# Shaping a nanobody against a sugar fermentation stimulation protein

The target is the sugar/maltose fermentation stimulation protein homolog from Gammaproteobacteria.

Target sequence, possibly a single domain: MKYGQENSRVDILLQDSDRADCYIEVKSVTLLDEGNTGQGYFPDAKTTRGQKHLRELTEMVQSGHRAVLFFAVLHSGIEKVSAAHHIDAKYSQLLEQARQAGVEVICYKAAFSDNEMALTSALDFIQK

Starting nanobody, numbered sequentially along the chain: EVQLVESGGGLVQAGGSLRLSCVASGISSGFIFAAWYRQPPGNERDWVATILADLLFYADSVKGRFTVSRDNAKNTLYLQMNSLEPEDTATYYCWDYFGNIWGQGTLVTVSS

Every structure and binding outcome here is a computer prediction, not a measurement.

## CDR2 and the neighboring loops

What happens if the binder's CDR2 takes the mutation leucine 52 to arginine, where the leucine rests against target Ile24, Val68 and Phe70? The variant is predicted to bind far more weakly, and no reliable complex emerges. Those target residues form a greasy patch, which probably cannot repay the cost of stripping water from a charged side chain. The starting design remains the baseline, the best so far.

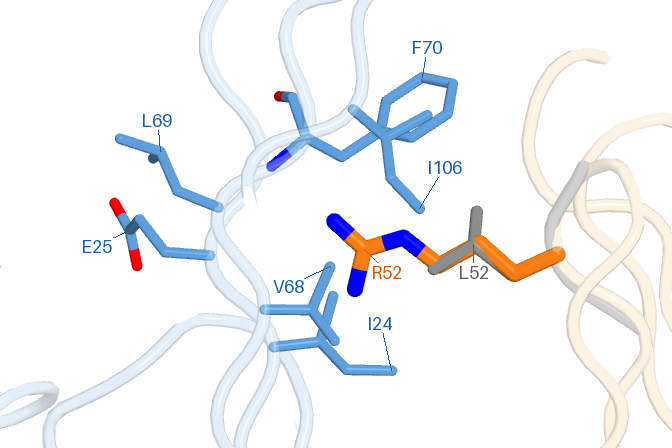
Leucine 52 (gray) to arginine (orange), overlaid on the baseline pose, with target residues including Ile24, Val68 and Phe70 in blue. In every panel, a dashed line is a polar contact in that particular model; the description keeps to bonds found in a majority of the models.

What about serine 28 to asparagine, phenylalanine 57 to methionine and tyrosine 97 to methionine together? Ser28 grazes target Met117 and Ala118, Phe57 lies against target Leu14, Cys22 and Arg66, and Tyr97 covers target Ile12 and Val26. Predicted binding is greatly reduced, with no dependable pose. Trading flat rings for flexible chains may loosen the fit, though no single mutation can be blamed.

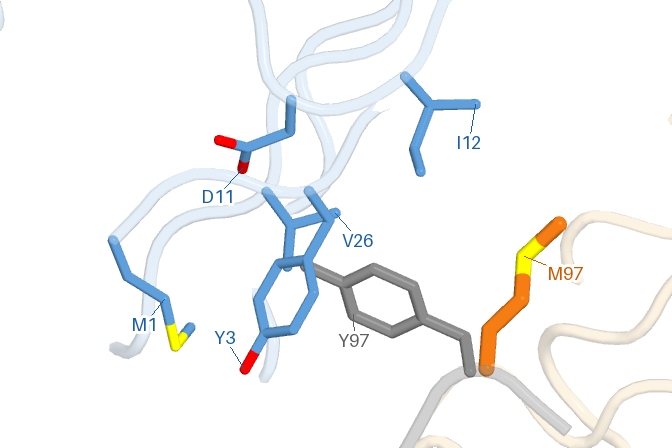
Tyrosine 97 to methionine, overlaid on the baseline pose near target Asp11, Ile12 and Val26.

How does isoleucine 27 to tyrosine fare alongside tyrosine 97 to isoleucine? Ile27 only brushes target Asn115, Glu116 and Met117, while Tyr97 meets target Ile12 and Val26. The pair underperforms badly in silico, and its placement is uncertain. The shorter isoleucine may not reach what Tyr97 covers, but position 27 could also contribute.

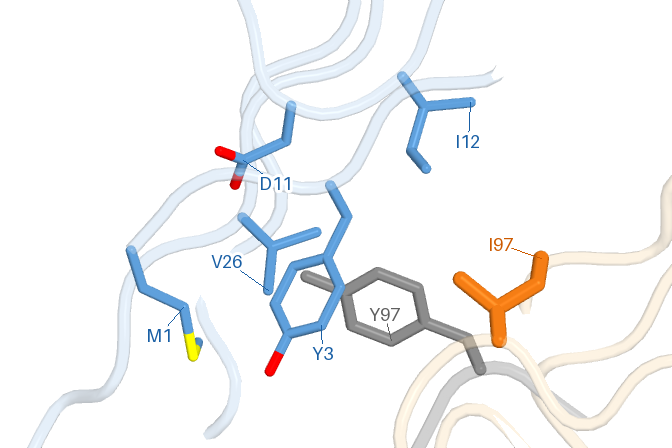
Tyrosine 97 to isoleucine, overlaid on the baseline pose beside target Ile12 and Val26.

Binder Leu55 touches target Ile106, and Phe57 leans on target Leu14, Cys22 and Arg66. What follows from leucine 55 to lysine with phenylalanine 57 to glycine? This design is predicted to bind much worse, and no trustworthy pose is found. Placing a charge beside a hydrocarbon side chain while deleting a ring plausibly costs CDR2 much of its hydrophobic contact.

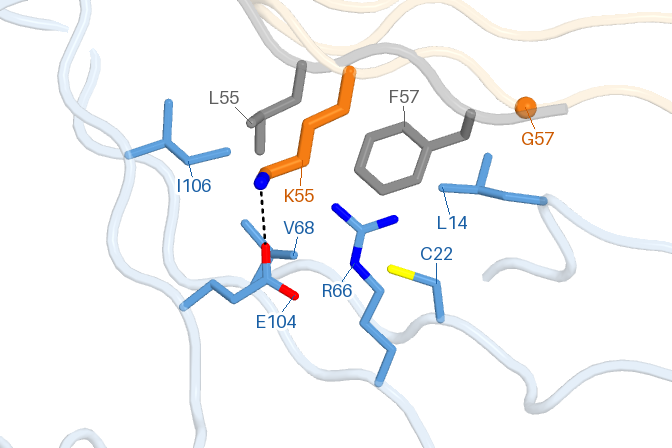
Leucine 55 to lysine and phenylalanine 57 to glycine, with target Leu14, Cys22, Arg66 and Ile106.

## The face of the target's strands

What do serine 28 to threonine, isoleucine 32 to alanine and phenylalanine 33 to isoleucine do in CDR1? Ser28 skims target Met117 and Ala118, Ile32 contacts target Phe70, Tyr108 and Leu119, and Phe33 contacts target Ile12, Ile24 and Val26. Predicted binding is improved, and all three mutations enter the baseline.

The binder settles into a different pose. Ala32 keeps target Leu119, Ile33 meets target Val26, Phe70 and Leu119, and Thr28 makes only light contact. Smaller side chains at 32 and 33 may let the loop seat better, although this round cannot divide the credit.

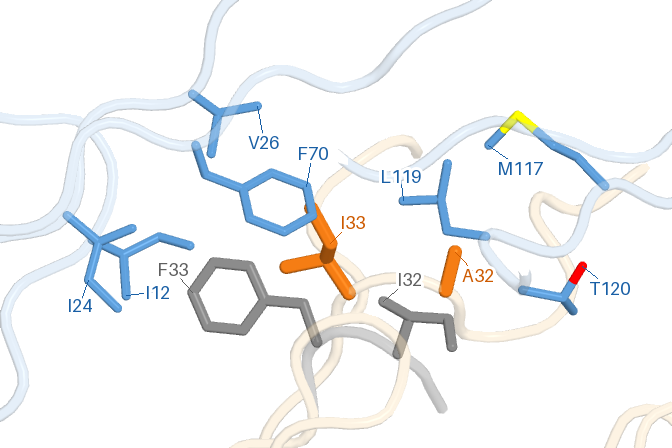
Phenylalanine 33 to isoleucine and isoleucine 32 to alanine, with target Val26, Phe70 and Leu119.

Binder Tyr97 now lies against target Asp11, Ile12 and Val26. What does tyrosine 97 to lysine do on its own? The variant is predicted to bind far more weakly. The lysine forms a salt bridge with target Asp11 but leaves Ile12, and binder Leu55 loses target Ile106. A new charge pair apparently does not replace the ring's broad contact.

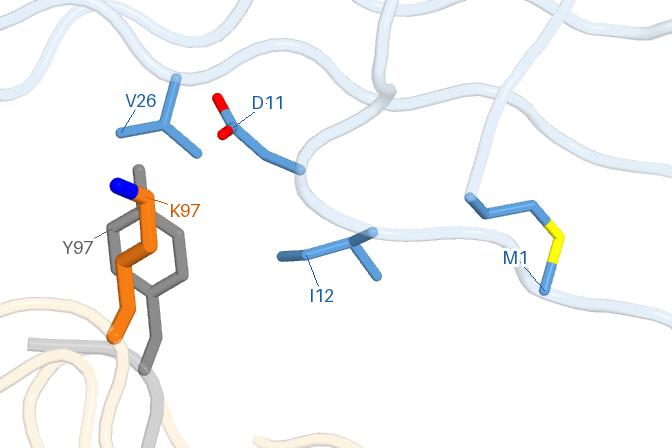
Tyrosine 97 to lysine, with target Asp11, Ile12 and Val26.

And leucine 52 to aspartate with phenylalanine 57 to tyrosine? In this baseline Leu52 touches target Ile24 and Phe70, and Phe57 touches target Leu14. Predicted binding is sharply reduced, leaving no credible complex. The tyrosine's effect cannot be separated, but this result and the earlier arginine suggest that the patch facing position 52 disfavors either charge.

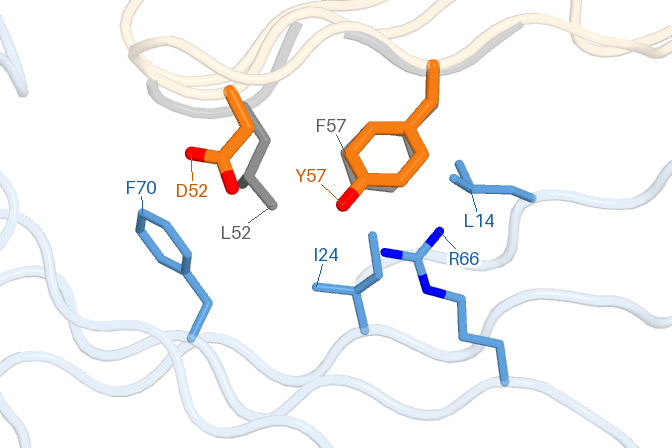
Leucine 52 to aspartate and phenylalanine 57 to tyrosine, overlaid on the baseline pose near target Leu14, Ile24 and Phe70.

Binder Thr50 sits against target Leu14. What comes of threonine 50 to tyrosine? The design is predicted to bind more tightly and becomes the baseline. The ring spans target Ile12 and Leu14, probably covering nonpolar surface that threonine cannot reach. The pose also moves: binder Gly26 gains a backbone hydrogen bond with target Met117, and Ile27 settles against target Glu116 and Met117. Some of the benefit may therefore arise in CDR1.

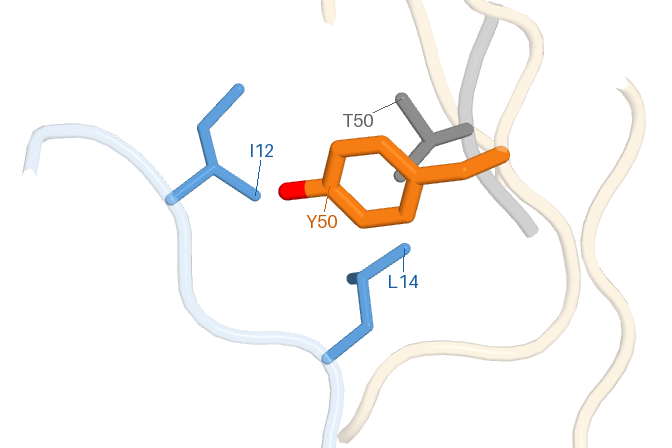
Threonine 50 to tyrosine, with target Ile12 and Leu14.

## The target's Asp16 loop and Leu119 strand

What should we expect from alanine 59 to valine with glycine 99 to alanine? Ala59 hardly reaches target Asp16, and Gly99 has no lasting target contact. The pair outperforms the baseline in silico, and both are kept.

Val59 now presses against target Asp16, and neighboring binder Asp60 gains a salt bridge with target Arg19. Ala99 still has no steady partner. The contacts point toward a snugger fit around the valine, but alanine could also help by stiffening CDR3.

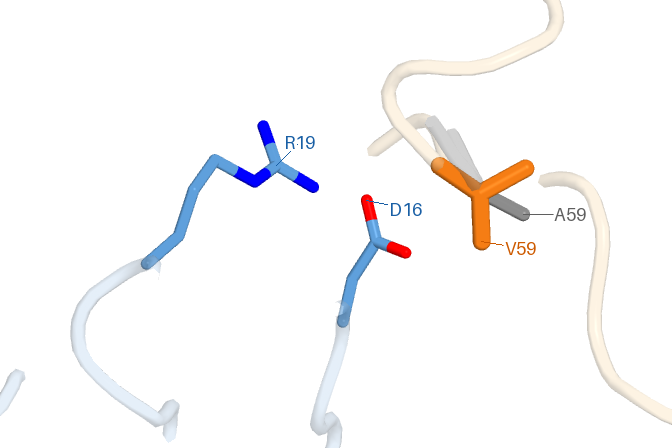
Alanine 59 to valine, with target Asp16 and Arg19.

Binder Ser29 touches target Leu119 and shares a backbone hydrogen bond with it, while Leu55 meets target Ile106. How do serine 29 to tyrosine and leucine 55 to threonine fare? They are predicted to bind worse. Tyr29 keeps the bond and adds contact with target Met117, but binder Gly26 and Thr28 lose their hydrogen bonds to that residue. Thr55 scarcely reaches target Ile106. Either loss could explain the result.

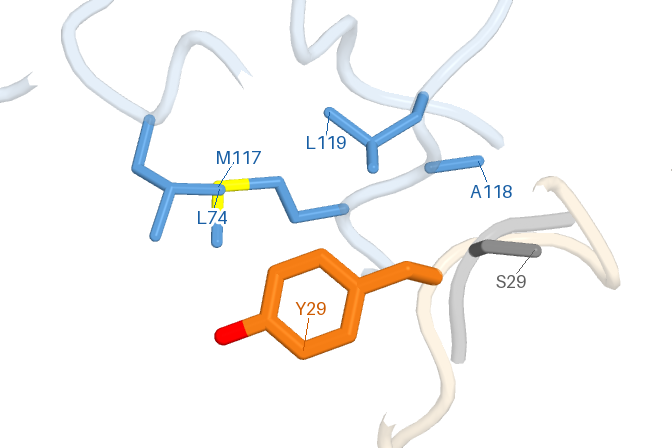
Serine 29 to tyrosine, with target Met117, Ala118 and Leu119.

What about alanine 32 to methionine, where the alanine touches target Leu119? Predicted binding is reduced. Methionine extends to target Phe70, Ala72 and Ala110, yet binder Gly26, Thr28 and Ser29 lose hydrogen bonds to the backbone of target Met117 and Leu119. The longer side chain may prop CDR1 away from that strand, which would also fit the earlier gain when isoleucine was replaced here.

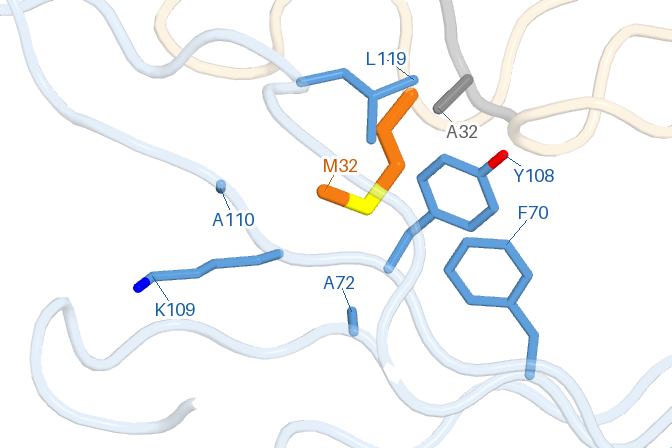
Alanine 32 to methionine, with target Phe70, Ala72, Ala110 and Leu119.

Then what of alanine 32 to glycine with leucine 55 to isoleucine, at the contacts with target Leu119 and Ile106 respectively? This variant underperforms in silico. Ile55 keeps its partner, but Gly32 only grazes target Leu119. The pose shifts, with binder Gly30 bonding to target Met117 as Gly26 lets go. Alanine's methyl group may help position the loop, though the isoleucine could share responsibility.

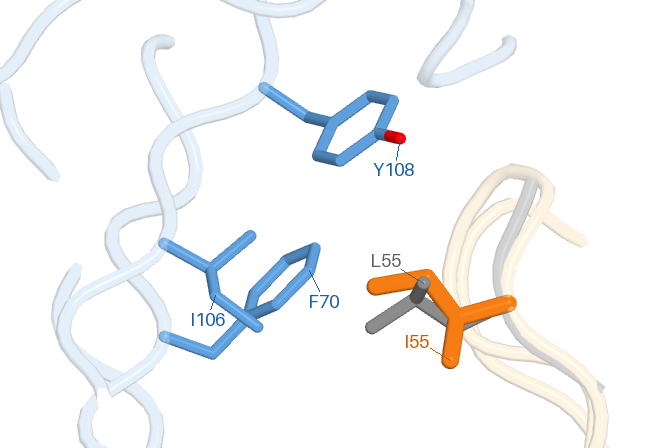
Leucine 55 to isoleucine, with the old binder overlaid on the new pose near target Phe70, Ile106 and Tyr108.

## Around the target's Ile12 and Phe70

How does the binder respond to glycine 26 to valine, isoleucine 33 to serine and tyrosine 50 to asparagine? Gly26 bonds to the backbone of target Met117, Ile33 contacts target Val26, Phe70 and Leu119, and Tyr50 covers target Ile12 and Leu14. It is predicted to bind far worse and cannot be placed reliably. Small polar groups probably suit these oily surfaces poorly, and valine may restrict the CDR1 backbone.

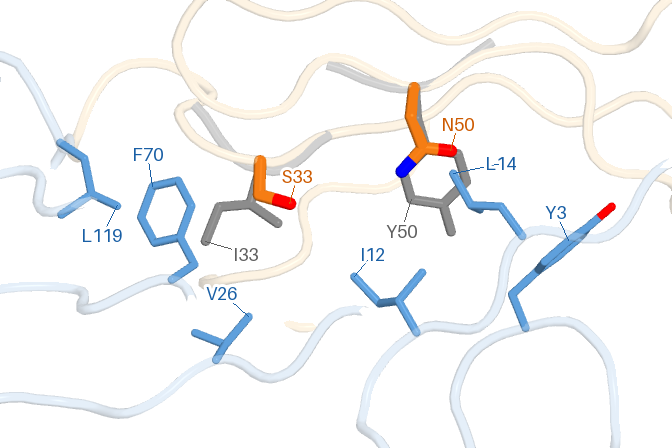
Tyrosine 50 to asparagine and isoleucine 33 to serine, overlaid on the baseline pose near target Ile12, Leu14, Val26 and Phe70.

What if the mutations are isoleucine 33 to proline, tyrosine 50 to phenylalanine and tyrosine 97 to glycine? Ile33 and Tyr50 have the contacts just described, while Tyr97 touches target Val26 and hydrogen-bonds to Asp11. Predicted binding is greatly reduced, with no convincing pose. Proline constrains the backbone and glycine removes a whole ring, so this round says little about the milder change to phenylalanine.

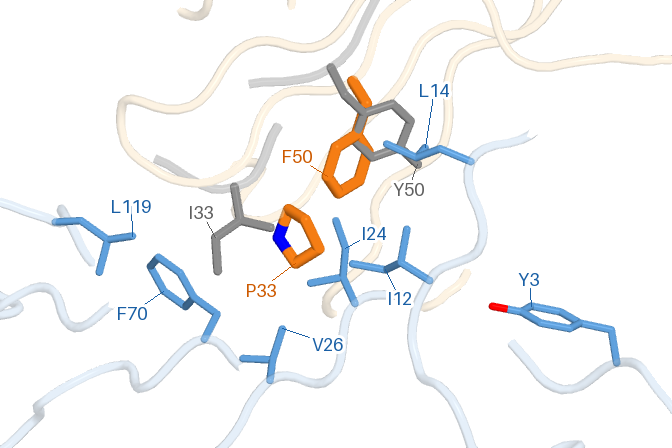
Tyrosine 50 to phenylalanine and isoleucine 33 to proline, with target Ile12, Leu14, Val26 and Phe70.

Where do tyrosine 50 to histidine, tyrosine 58 to histidine and tyrosine 97 to arginine lead? Tyr50 meets target Ile12 and Leu14, Tyr58 bonds through its backbone to target Arg19, and Tyr97 engages target Asp11 and Val26. The variant is predicted to bind more weakly.

Both histidines preserve the old contacts. Arg97 forms a salt bridge with target Asp11 and a hydrogen bond to the backbone of Val26. However, the pose moves, and binder Gly26 and Ile27 lose their hold on target Met117. As with lysine, a charge pair at 97 seems insufficient to offset losses elsewhere.

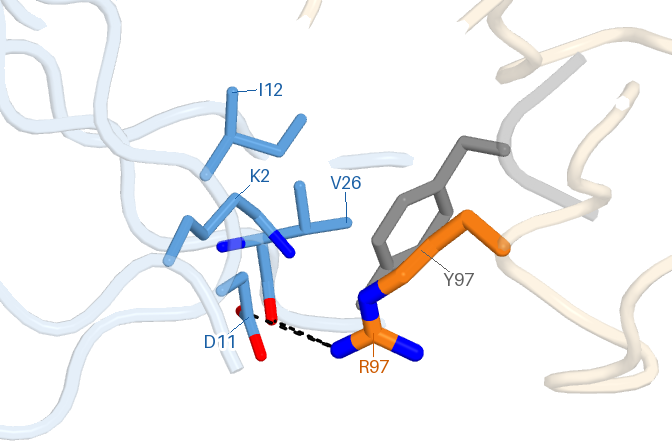
Tyrosine 97 to arginine, with target Asp11, Ile12 and Val26.

Binder Leu52 currently nestles against target Ile24 and Val68. What does leucine 52 to tyrosine bring? It underperforms by a wide margin in silico. The ring reaches target Val10, Ile24 and Phe70, but the binder shifts and its framework Trp47 loses target Leu14 and Gln15. Taken with arginine and aspartate, this suggests a site suited to a nonpolar side chain of moderate size.

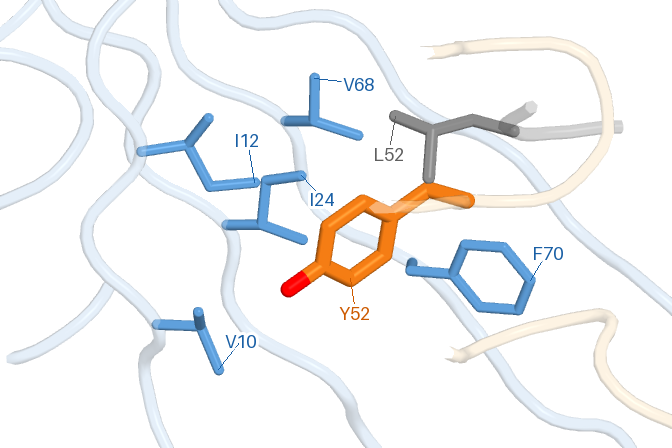
Leucine 52 to tyrosine, with target Val10, Ile24, Val68 and Phe70.

## CDR1 beside the target's Met117

What happens with isoleucine 27 to tyrosine and threonine 28 to tyrosine? Ile27 lies along target Glu116 and Met117, and Thr28 bonds to the Met117 backbone through both its own backbone and its side chain. The design is predicted to bind worse. Tyr27 merely brushes target Glu116, Tyr28 moves to target Glu116 and Ala118, and binder Gly26 loses its backbone bond. The bulky rings may disturb the loop's alignment with the strand.

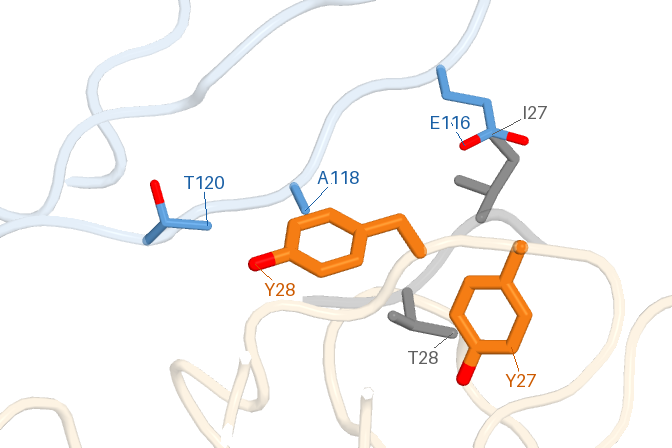
Threonine 28 and isoleucine 27 to tyrosine, with the old binder overlaid on the new pose near target Glu116 and Ala118.

And threonine 28 to leucine alone, starting from those same bonds to target Met117? Predicted binding is reduced. Leu28 engages target Glu116 and Ala118 instead, while binder Gly26 and Ile27 lose their contacts with the strand. Leucine has no hydroxyl, so threonine's side-chain hydrogen bond probably helps hold this stretch in register.

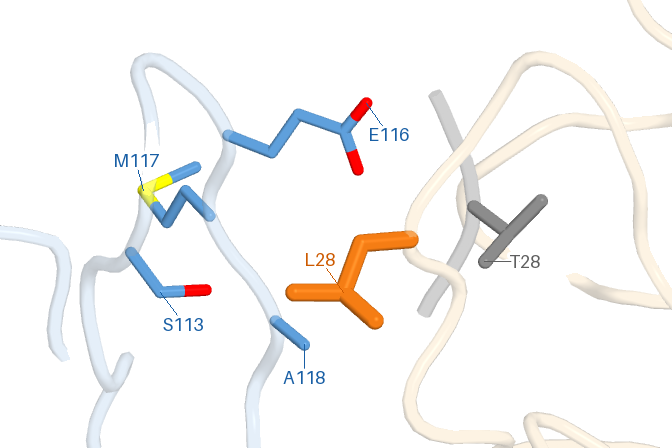
Threonine 28 to leucine, with the old binder overlaid on the new pose near target Glu116, Met117 and Ala118.

## The whole interface

The best design carries serine 28 to threonine, isoleucine 32 to alanine, phenylalanine 33 to isoleucine, threonine 50 to tyrosine, alanine 59 to valine and glycine 99 to alanine. It is predicted to bind far better than the start, with a confidently modelled interface.

Its sequence: EVQLVESGGGLVQAGGSLRLSCVASGITSGFAIAAWYRQPPGNERDWVAYILADLLFYVDSVKGRFTVSRDNAKNTLYLQMNSLEPEDTATYYCWDYFANIWGQGTLVTVSS

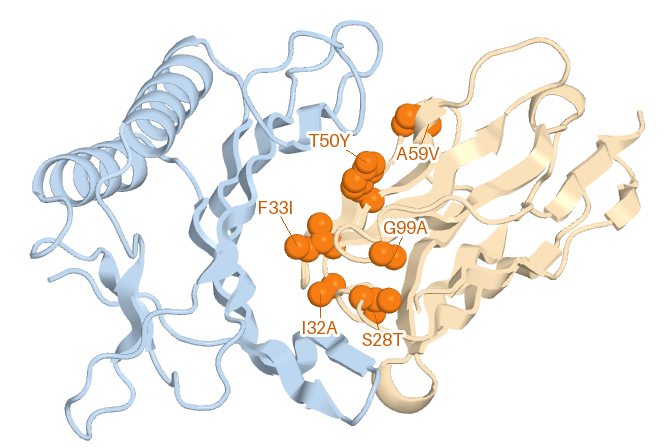
The final complex, with the target pale blue, the binder pale orange and the mutated side chains as orange spheres.

What does this target want from a binder? The predictions favor well-fitted nonpolar cover for its strands: leucine at binder position 52, tyrosine at 50 over target Ile12 and Leu14, and tyrosine at 97 beside target Asp11 and Val26. They also support binder Ile33, Leu55, Phe57 and Val59, although those were changed only in combinations. In CDR1 they favor threonine at 28 and a small alanine at 32, with the loop's backbone paired to target Met117 and Leu119.

The predictions disfavor charge or a bulky ring at binder position 52, trading the ring at 97 for a salt bridge, and larger CDR1 side chains that gain contacts at the expense of backbone hydrogen bonds.